How does an antibody grip a surface where acidic and basic side chains lie among aromatic rings? Charges need partners to repay the water they lose, while rings call for nonpolar company. That is the problem posed by this site on an AlpA family transcriptional regulator from Rhodobacterales. All structures and binding outcomes here are computed, not measured.

Target sequence: MVEKTEKYRTFAEVASRYHTSRSTIYRWLSDPVARFPRPFRIGHRCLWRSADLDAFDEGFHQQSEGSSK

Starting antibody Fv: VH: EVQLVESGGGLVKPGGSLKLSCAASGFTFSEGPMSWVRQTPEKRLEWVAMIRSDGSKKYYPDSVKGRFTISRDNAKNTLYLQMSSLRSEDTAMYYCARQILIGNGAYWGQGTLVTVSA VL: DIQMTQSPASQSASLGESVTITCLASQTVSNYLAWYQQKPGKSPQLLIYAASSLLDGVPSRFSGSGSGTKFSFKISSLQAEDFVSYYCQQNFRLPATFGGGTKLEIK

This is the structural model for those sequences.
Amino acid sequence: MVEKTEKYRTFAEVASRYHTSRSTIYRWLSDPVARFPRPFRIGHRCLWRSADLDAFDEGFHQQSEGSSK
Amino acid sequence: EVQLVESGGGLVKPGGSLKLSCAASGFTFSEGPMSWVRQTPEKRLEWVAMIRSDGSKKYYPDSVKGRFTISRDNAKNTLYLQMSSLRSEDTAMYYCARQILIGNGAYWGQGTLVTVSA
Amino acid sequence: DIQMTQSPASQSASLGESVTITCLASQTVSNYLAWYQQKPGKSPQLLIYAASSLLDGVPSRFSGSGSGTKFSFKISSLQAEDFVSYYCQQNFRLPATFGGGTKLEIK
């Protein structure tokens, strides 16, 4: 099994992943209740870790939010 | 235009096996998770499988775990559900779904009917 | 597993009226709750995600509210095409369970 290298997704790829508009992605980013993964900024580009998007899709981020103890 | 077309449903006896397919088009299939959701004759909706975009993780409820296997072929834009040890309670319309936000689909196919009967 | 209790199971109403459908979760689902519409012979269609966010193209007469364990879905000024079935689903934790559904019938 080849170990998975860290992969980044562009804004366009994220919009395609969720089949939605750029304005909806911006709305998710500005809405703290949505808890949408935060991108890394490199210059003018936003990049998301694929692992963060996978965890978001699978609900694991809610477990992290609730485990302050 | 997003399209999801399920196939492979039919009549099968208890204990039997069946493999469902879902052909996808109109979006980048490999970039997001996919799910199977079923609707029973009583109209209850049940999530039955989810697969990560690269196929590396698969999730099932206890009702089908060990009997159903979800898989995907990203080169062919196709999602699969291998069902085995089928029971009468597995009788349902099976839908393929492209997920939006945590386990559920903004886009659904028309479904394929699976009937498990003696 | 998180159980979703949806009520009512059926509801009669007239054109132009408003109706409210409720879903109760057996444990918190934060704001991760979706509402679906299903027309006869068709697959479910997502209307609302994250409790209150309308999917693009969904008419503004549809709205959702709530967080934690209690959620409401409201249709204002009912149109003829709205007399179909509706389902909630929690999207907080797998398995992503659905409510039992509500069939809306015209009086």
């Amino acid at each position: 099994m080849v170990e998975k290298t860290e992969k980044y997704r562009t804004f366009a790829e994220v919009a395609s992943r969720y089949h939605t508009s750029r304005s909806t992605i911006y709305r998710w980013l500005s809405d703290p209740v949505a808890r949408f993964p935060r991108p890394f900024r490199i210059g003018h580009r936003c990049l998301w870790r694929s692992a963060d998007l996978d965890a978001f899709d699978e609900g694991f981020h809610q477990q992290s939010e609730g485990s302050s103890k | 235009e997003v399209q999801l077309v399920e196939s492979g449903g039919g009549l099968v006896k208890p204990g039997g096996s069946l493999k469902l397919s879902c052909a996808a088009s109109g979006f980048t299939f490999s970039e997001g998770p996919m799910s199977w959701v079923r609707q029973t004759p009583e109209k209850r909706l049940e999530w039955v499988a989810m697969i990560r975009s690269d196929g590396s993780k698969k999730y099932y409820p206890d009702s089908v775990k060990g009997r159903f296997t979800i898989s995907r072929d990203n080169a062919k834009n196709t999602l699969y559900l291998q069902m085995s040890s089928l029971r009468s309670e597995d009788t349902a319309m099976y839908y393929c779904a492209r997920q939006i936000l945590i386990g559920n689909g903004a886009y659904w196919g028309q479904g394929t009917l699976v009937t498990v009967s003696a | 597993d998180i159980q979703m209790t949806q009520s009512p199971a059926s509801q009669s109403a007239s054109l132009g009226e408003s109706v409210t459908i409720t879903c109760l979760a057996s444990q918190t689902v934060s704001n991760y709750l979706a509402w679906y519409q299903q027309k006869p012979g068709k697959s479910p269609q997502l209307l609302i995600y994250a409790a209150s966010s309308l999917l693009d193209g969904v008419p503004s007469r549809f709205s959702g509210s709530g967080s934690g364990t209690k959620f409401s879905f409201k249709i204002s000024s009912l149109q003829a095409e709205d007399f179909v079935s509706y389902y909630c689903q929690q999207n907080f934790r797998l398995p992503a369970t659905f409510g039992g559904g509500t069939k809306l019938e015209i009086k």

The prefixes H: and L: mark the heavy and light chains, each numbered sequentially; unprefixed residues belong to the target. Each variant is built on, and compared with, the reference: the best design so far.

Q: With alanine in place of H:Pro33, lysine in place of H:Arg98, arginine in place of L:Ser53 and histidine in place of L:Asn91, is the variant predicted to bind more tightly than the starting design?

A: Yes, more tightly, and it becomes the reference. The pose shifts, L:Arg53 forms a salt bridge to Asp31, and H:Lys98 hydrogen-bonds to the backbone of Arg17, a residue its predecessor only grazed. Both may help, but neither mutation is isolated.

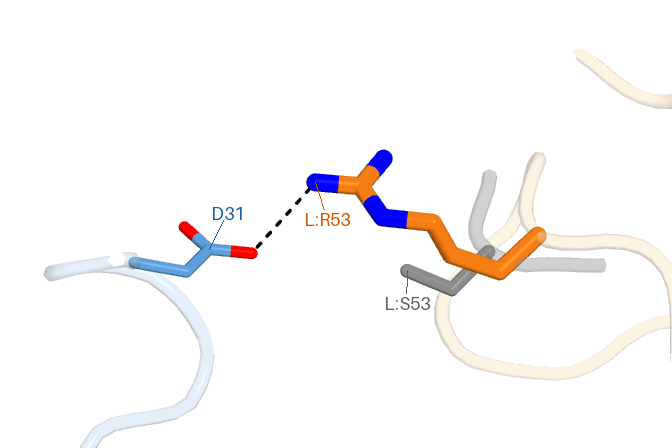
Arginine (orange) in place of L:Ser53 (gray), with the target's Asp31 (blue). Throughout, dashed lines are the polar contacts of just the one model drawn; the discussion ignores those that don't recur across predictions.

Q: Is predicted binding better, worse or the same with arginine in place of H:Glu31, aspartate in place of H:Ser53, glycine in place of H:Tyr107 and threonine in place of L:Arg53?

A: Far worse. No reliable pose emerges, so explanations are tentative. Arginine would face Arg9, formerly a salt-bridge partner; aspartate would face acidic Asp54; and glycine removes the ring resting on His19.

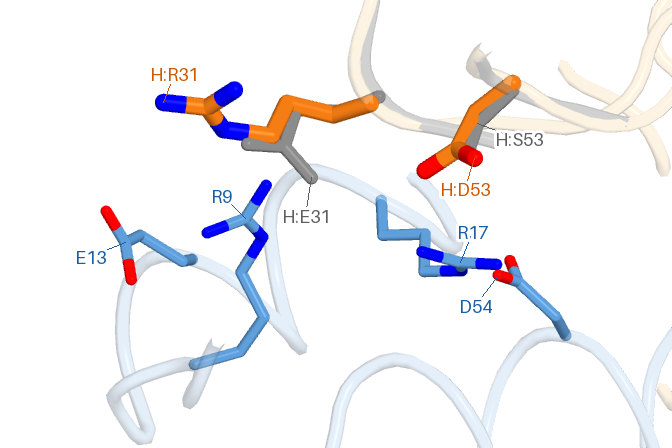
Arginine in place of H:Glu31 and aspartate in place of H:Ser53, overlaid on the reference pose near Arg9, Arg17 and Asp54.

Q: What does isoleucine in place of L:Leu94 do to predicted affinity?

A: Leaves it about unchanged. This CDR-L3 side chain trades glancing contacts with Glu58 and Gln63 for an equally faint one with Phe60.

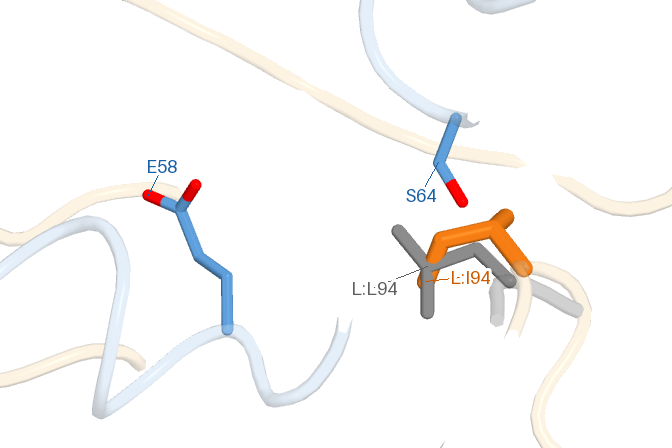
Isoleucine in place of L:Leu94 near Glu58 and Ser64, with the reference overlaid on the new pose.

Q: With glutamate in place of H:Asn104, is modelled binding tightened or loosened?

A: Seemingly neither. CDR-H3 loses a hydrogen bond to Thr20, perhaps offset as L:Tyr32 meets Phe60 and L:Phe92 gains a backbone hydrogen bond with His61.

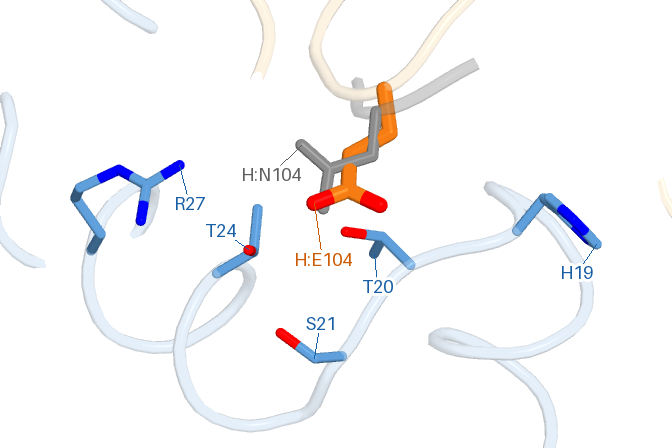
Glutamate in place of H:Asn104, near His19 and Thr20.

Q: How would asparagine in place of H:Thr28, leucine in place of H:Ile102, aspartate in place of H:Asn104 and histidine in place of L:Leu94 change the computed interaction?

A: They likely wouldn't change it. In a shifted pose, H:Leu102 keeps Phe56 but exchanges Trp28 for Arg35. The Thr20 hydrogen bond disappears while packing around Phe60 grows, so gains and losses may cancel.

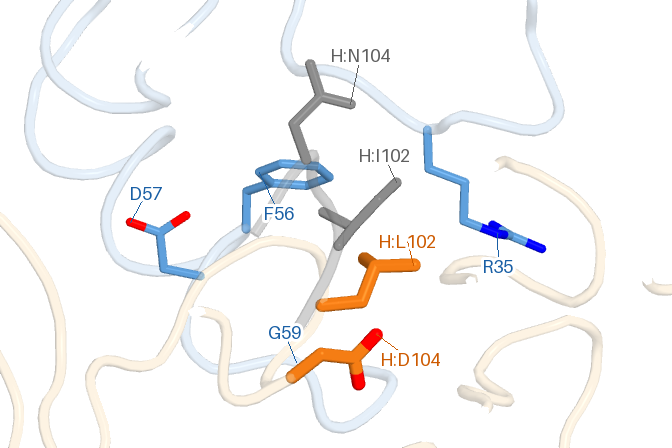
Leucine in place of H:Ile102 and aspartate in place of H:Asn104, with Arg35, Phe56 and the reference overlaid on the new pose.

Q: What is the expected outcome of asparagine in place of H:Thr28 and arginine in place of H:Gln99?

A: Probably improved binding, and both are carried forward. Where glutamine had no lasting contact, H:Arg99 hydrogen-bonds to the backbones of Asp57 and Glu58. The pose shifts and H:Lys98 loses its Arg17 bond. Arginine's reach and hydrogen-bond donors suit backbone carbonyls, making it a likelier contributor than the unengaged H:Asn28, though neither is tested alone.

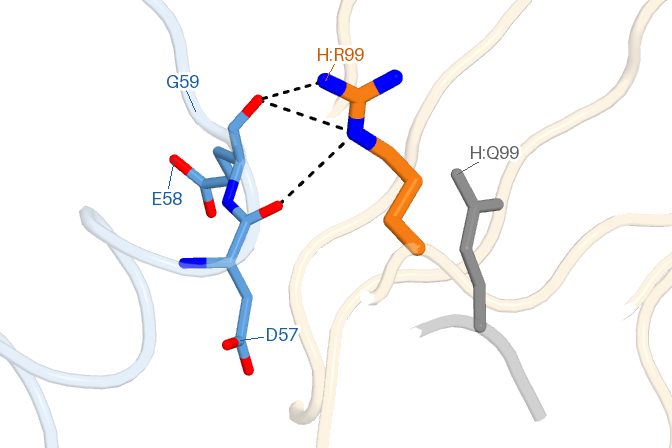
Arginine in place of H:Gln99, beside Asp57, Glu58 and Gly59.

Q: With valine in place of H:Ala33, tyrosine in place of H:Ile100 and arginine in place of both L:Phe92 and L:Leu94, is the variant predicted to bind more tightly than the reference?

A: No, about as tightly. H:Val33 adds contact with Asp54 and H:Tyr100 settles against Tyr18. L:Arg92 loses the packing on His61 but retains the backbone hydrogen bond, which needs no particular side chain.

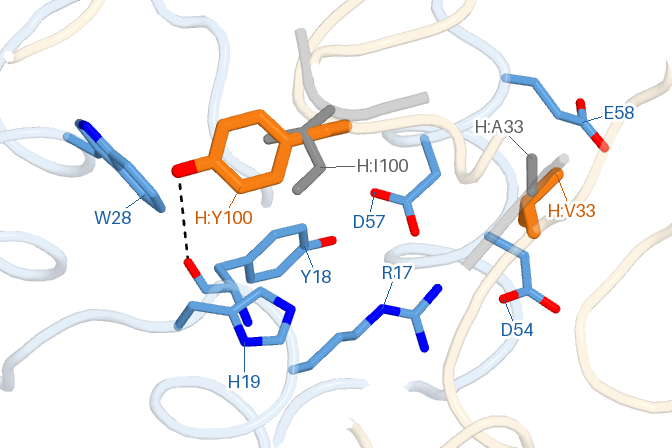
Valine in place of H:Ala33 and tyrosine in place of H:Ile100, with Tyr18, Asp54 and Asp57.

Q: Is predicted binding better, worse or the same with proline in place of H:Ala106?

A: Far better, making this the new reference. Neither residue steadily touches the target. Elsewhere, H:Phe27 meets His19, H:Glu31 packs against Arg9, and H:Lys98 regains its Arg17 bond. Proline restricts the backbone and may hold CDR-H3 in a shape that fits.

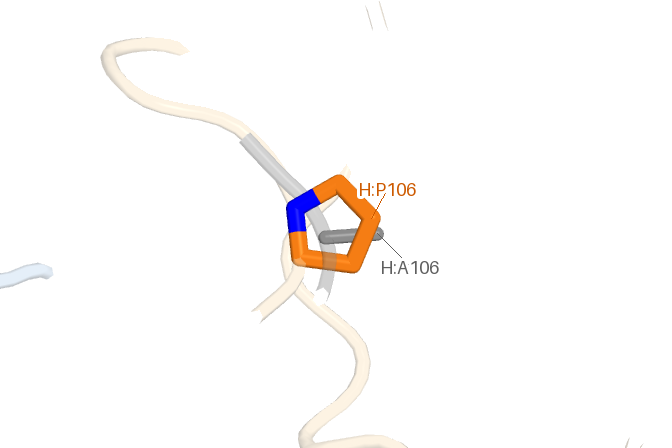
Proline in place of H:Ala106, with no target residue close enough to draw.

Q: What do alanine in place of H:Arg99, tyrosine in place of H:Ile102, asparagine in place of L:Tyr32 and arginine in place of L:Tyr49 do to predicted affinity?

A: Lower it sharply. Alanine cannot make arginine's hydrogen bonds, and L:Asn32 merely brushes Gly59, where tyrosine covered Arg35 and Gly59 through His61. H:Tyr102 retains Trp28 and Phe56, and L:Arg49 still skims Trp28. The blame cannot be apportioned.

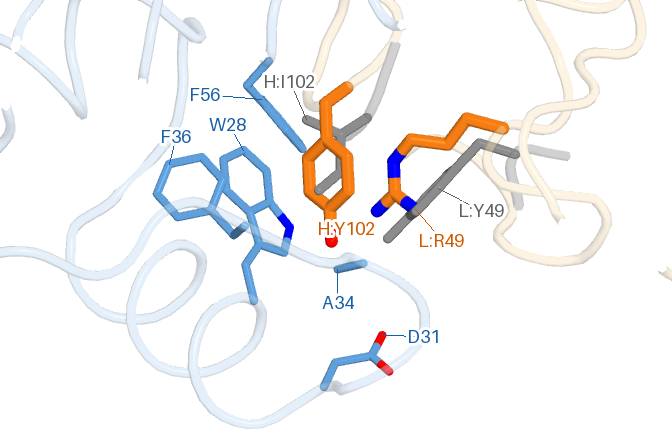
Tyrosine in place of H:Ile102 and arginine in place of L:Tyr49, with Trp28, Ala34 and Phe56.

Q: With leucine in place of H:Met50, asparagine in place of H:Arg52, isoleucine in place of L:His91 and asparagine in place of L:Leu94, is modelled binding tightened or loosened?

A: Loosened, by the look of it. H:Leu50 and L:Asn94 preserve their packing, so the likelier costs are polar: neutral H:Asn52 forfeits the Glu58 salt bridge, and L:Ile91 loses the hydrogen bond to the Gly59 backbone.

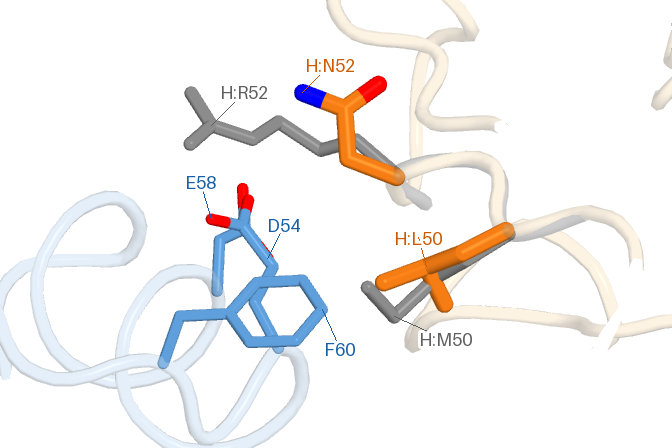
Leucine in place of H:Met50 and asparagine in place of H:Arg52, with Asp54, Glu58 and Phe60.

Q: How would arginine in place of H:Met50, glutamine in place of H:Arg99, proline in place of H:Tyr107 and glycine in place of L:Arg53 change the computed interaction?

A: They would weaken it greatly. The pose shifts, and the mutated positions surrender packing on Phe60 and His19, the H:Arg99 hydrogen bonds and the Asp31 salt bridge. A new bond from H:Arg50 to the Glu58 backbone apparently cannot compensate.

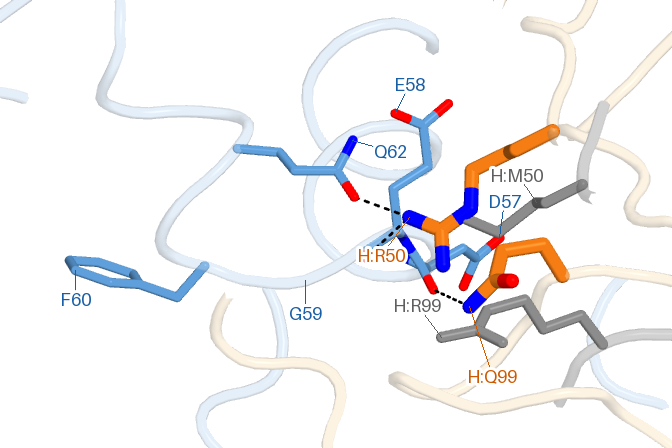
Glutamine in place of H:Arg99 and arginine in place of H:Met50, with Asp57, Glu58 and Phe60.

Q: What is the expected outcome of isoleucine in place of L:Leu94 in the current reference?

A: Probably unchanged binding. Leucine now rests against Phe60, and its similarly greasy isomer does likewise.

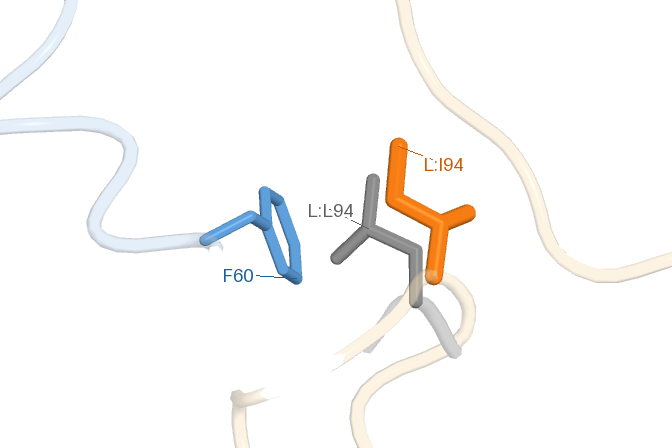
Isoleucine in place of L:Leu94, beside Phe60.

Q: With serine in place of L:Arg53, is the variant predicted to bind more tightly than the reference?

A: No, about as tightly, and arginine stays. Serine loses the Asp31 salt bridge and most contact with Val33. That bridge seems to contribute little, perhaps because water serves both charges nearly as well.

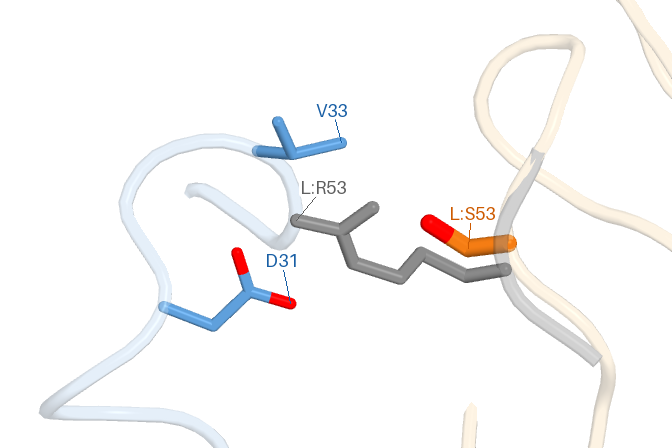
Serine in place of L:Arg53, with Asp31 and Val33.

Q: Is predicted binding better, worse or the same with lysine in place of H:Met50 and isoleucine in place of H:Tyr59?

A: Far worse. Lysine gains a salt bridge to Glu58, but both CDR-H2 positions release Phe60, and tyrosine's hydrogen bond to Glu58 vanishes. Contacts with Arg17 and His19 also suffer. A charge pair seems a poor substitute for this mixed packing and bonding.

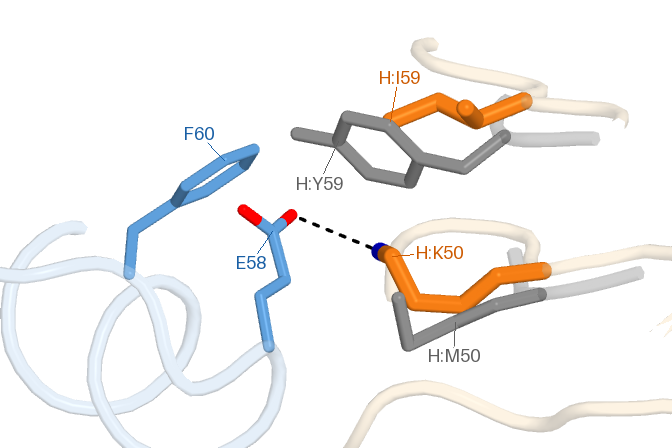
Lysine in place of H:Met50 and isoleucine in place of H:Tyr59, with Glu58 and Phe60.

Q: What do asparagine in place of H:Ile100 and leucine in place of L:Arg53 do to predicted affinity?

A: Lower it greatly. Polar H:Asn100 scarcely reaches Tyr18, where isoleucine packed, while L:Leu53 abandons Asp31 and lies against Val33 and Ala34. Since serine showed that bridge to be dispensable, suspicion falls on H:Asn100, although leucine is not cleared.

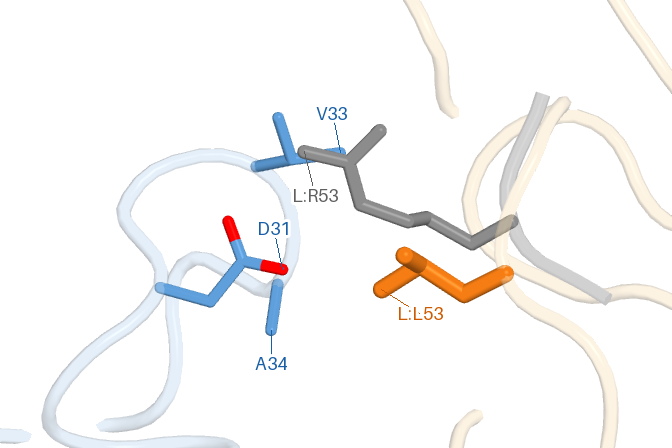
Leucine in place of L:Arg53, with Asp31, Val33 and Ala34.

Q: With leucine in place of L:Tyr49, is modelled binding tightened or loosened?

A: Greatly loosened, by the look of it. This framework position loses only a faint touch on Trp28, and H:Asn104 loses its bond to the His19 backbone. The contacts hardly explain so large an effect; the ring may support CDR-H3.

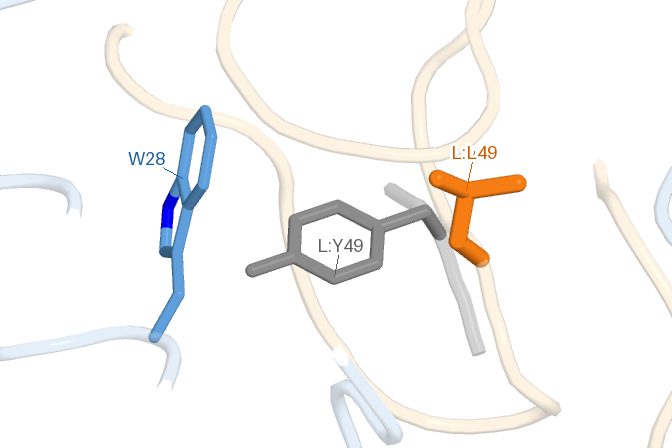
Leucine in place of L:Tyr49, near Trp28.

The best design, predicted to bind far better than the start, carries H:Asn28, H:Ala33, H:Lys98, H:Arg99, H:Pro106, L:Arg53 and L:His91.

Final sequence: VH: EVQLVESGGGLVKPGGSLKLSCAASGFNFSEGAMSWVRQTPEKRLEWVAMIRSDGSKKYYPDSVKGRFTISRDNAKNTLYLQMSSLRSEDTAMYYCAKRILIGNGPYWGQGTLVTVSA VL: DIQMTQSPASQSASLGESVTITCLASQTVSNYLAWYQQKPGKSPQLLIYAASRLLDGVPSRFSGSGSGTKFSFKISSLQAEDFVSYYCQQHFRLPATFGGGTKLEIK

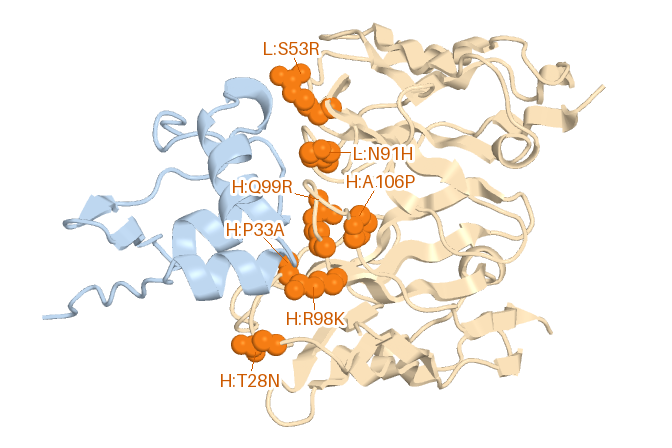
The final complex, with the target pale blue, the binder pale orange and the mutated side chains as orange spheres.

The predictions favor polar partners along Asp57 to Gly59: H:Arg99 and L:His91 for the backbone, and H:Arg52 and H:Tyr59 for the Glu58 side chain. At the basic patch, H:Glu31 pairs with Arg9 and Arg17, while H:Lys98 bonds to the Arg17 backbone and His19. For the target's rings, they favor hydrophobic or aromatic cover: H:Ile100 on Tyr18, H:Ile102 on Trp28 and Phe56, H:Tyr107 on His19, and H:Met50, H:Tyr59 and L:Tyr32 around Phe60. Most of these preferences are inferred from combined mutations. The clearest single results favor proline at H:106 and tyrosine at L:49, despite little direct contact, whereas L:94 is tolerant and the Asp31 salt bridge looks optional. The predictions discourage positive charge at H:50, like charges facing Arg9 or Asp54, and removing the interface tyrosines.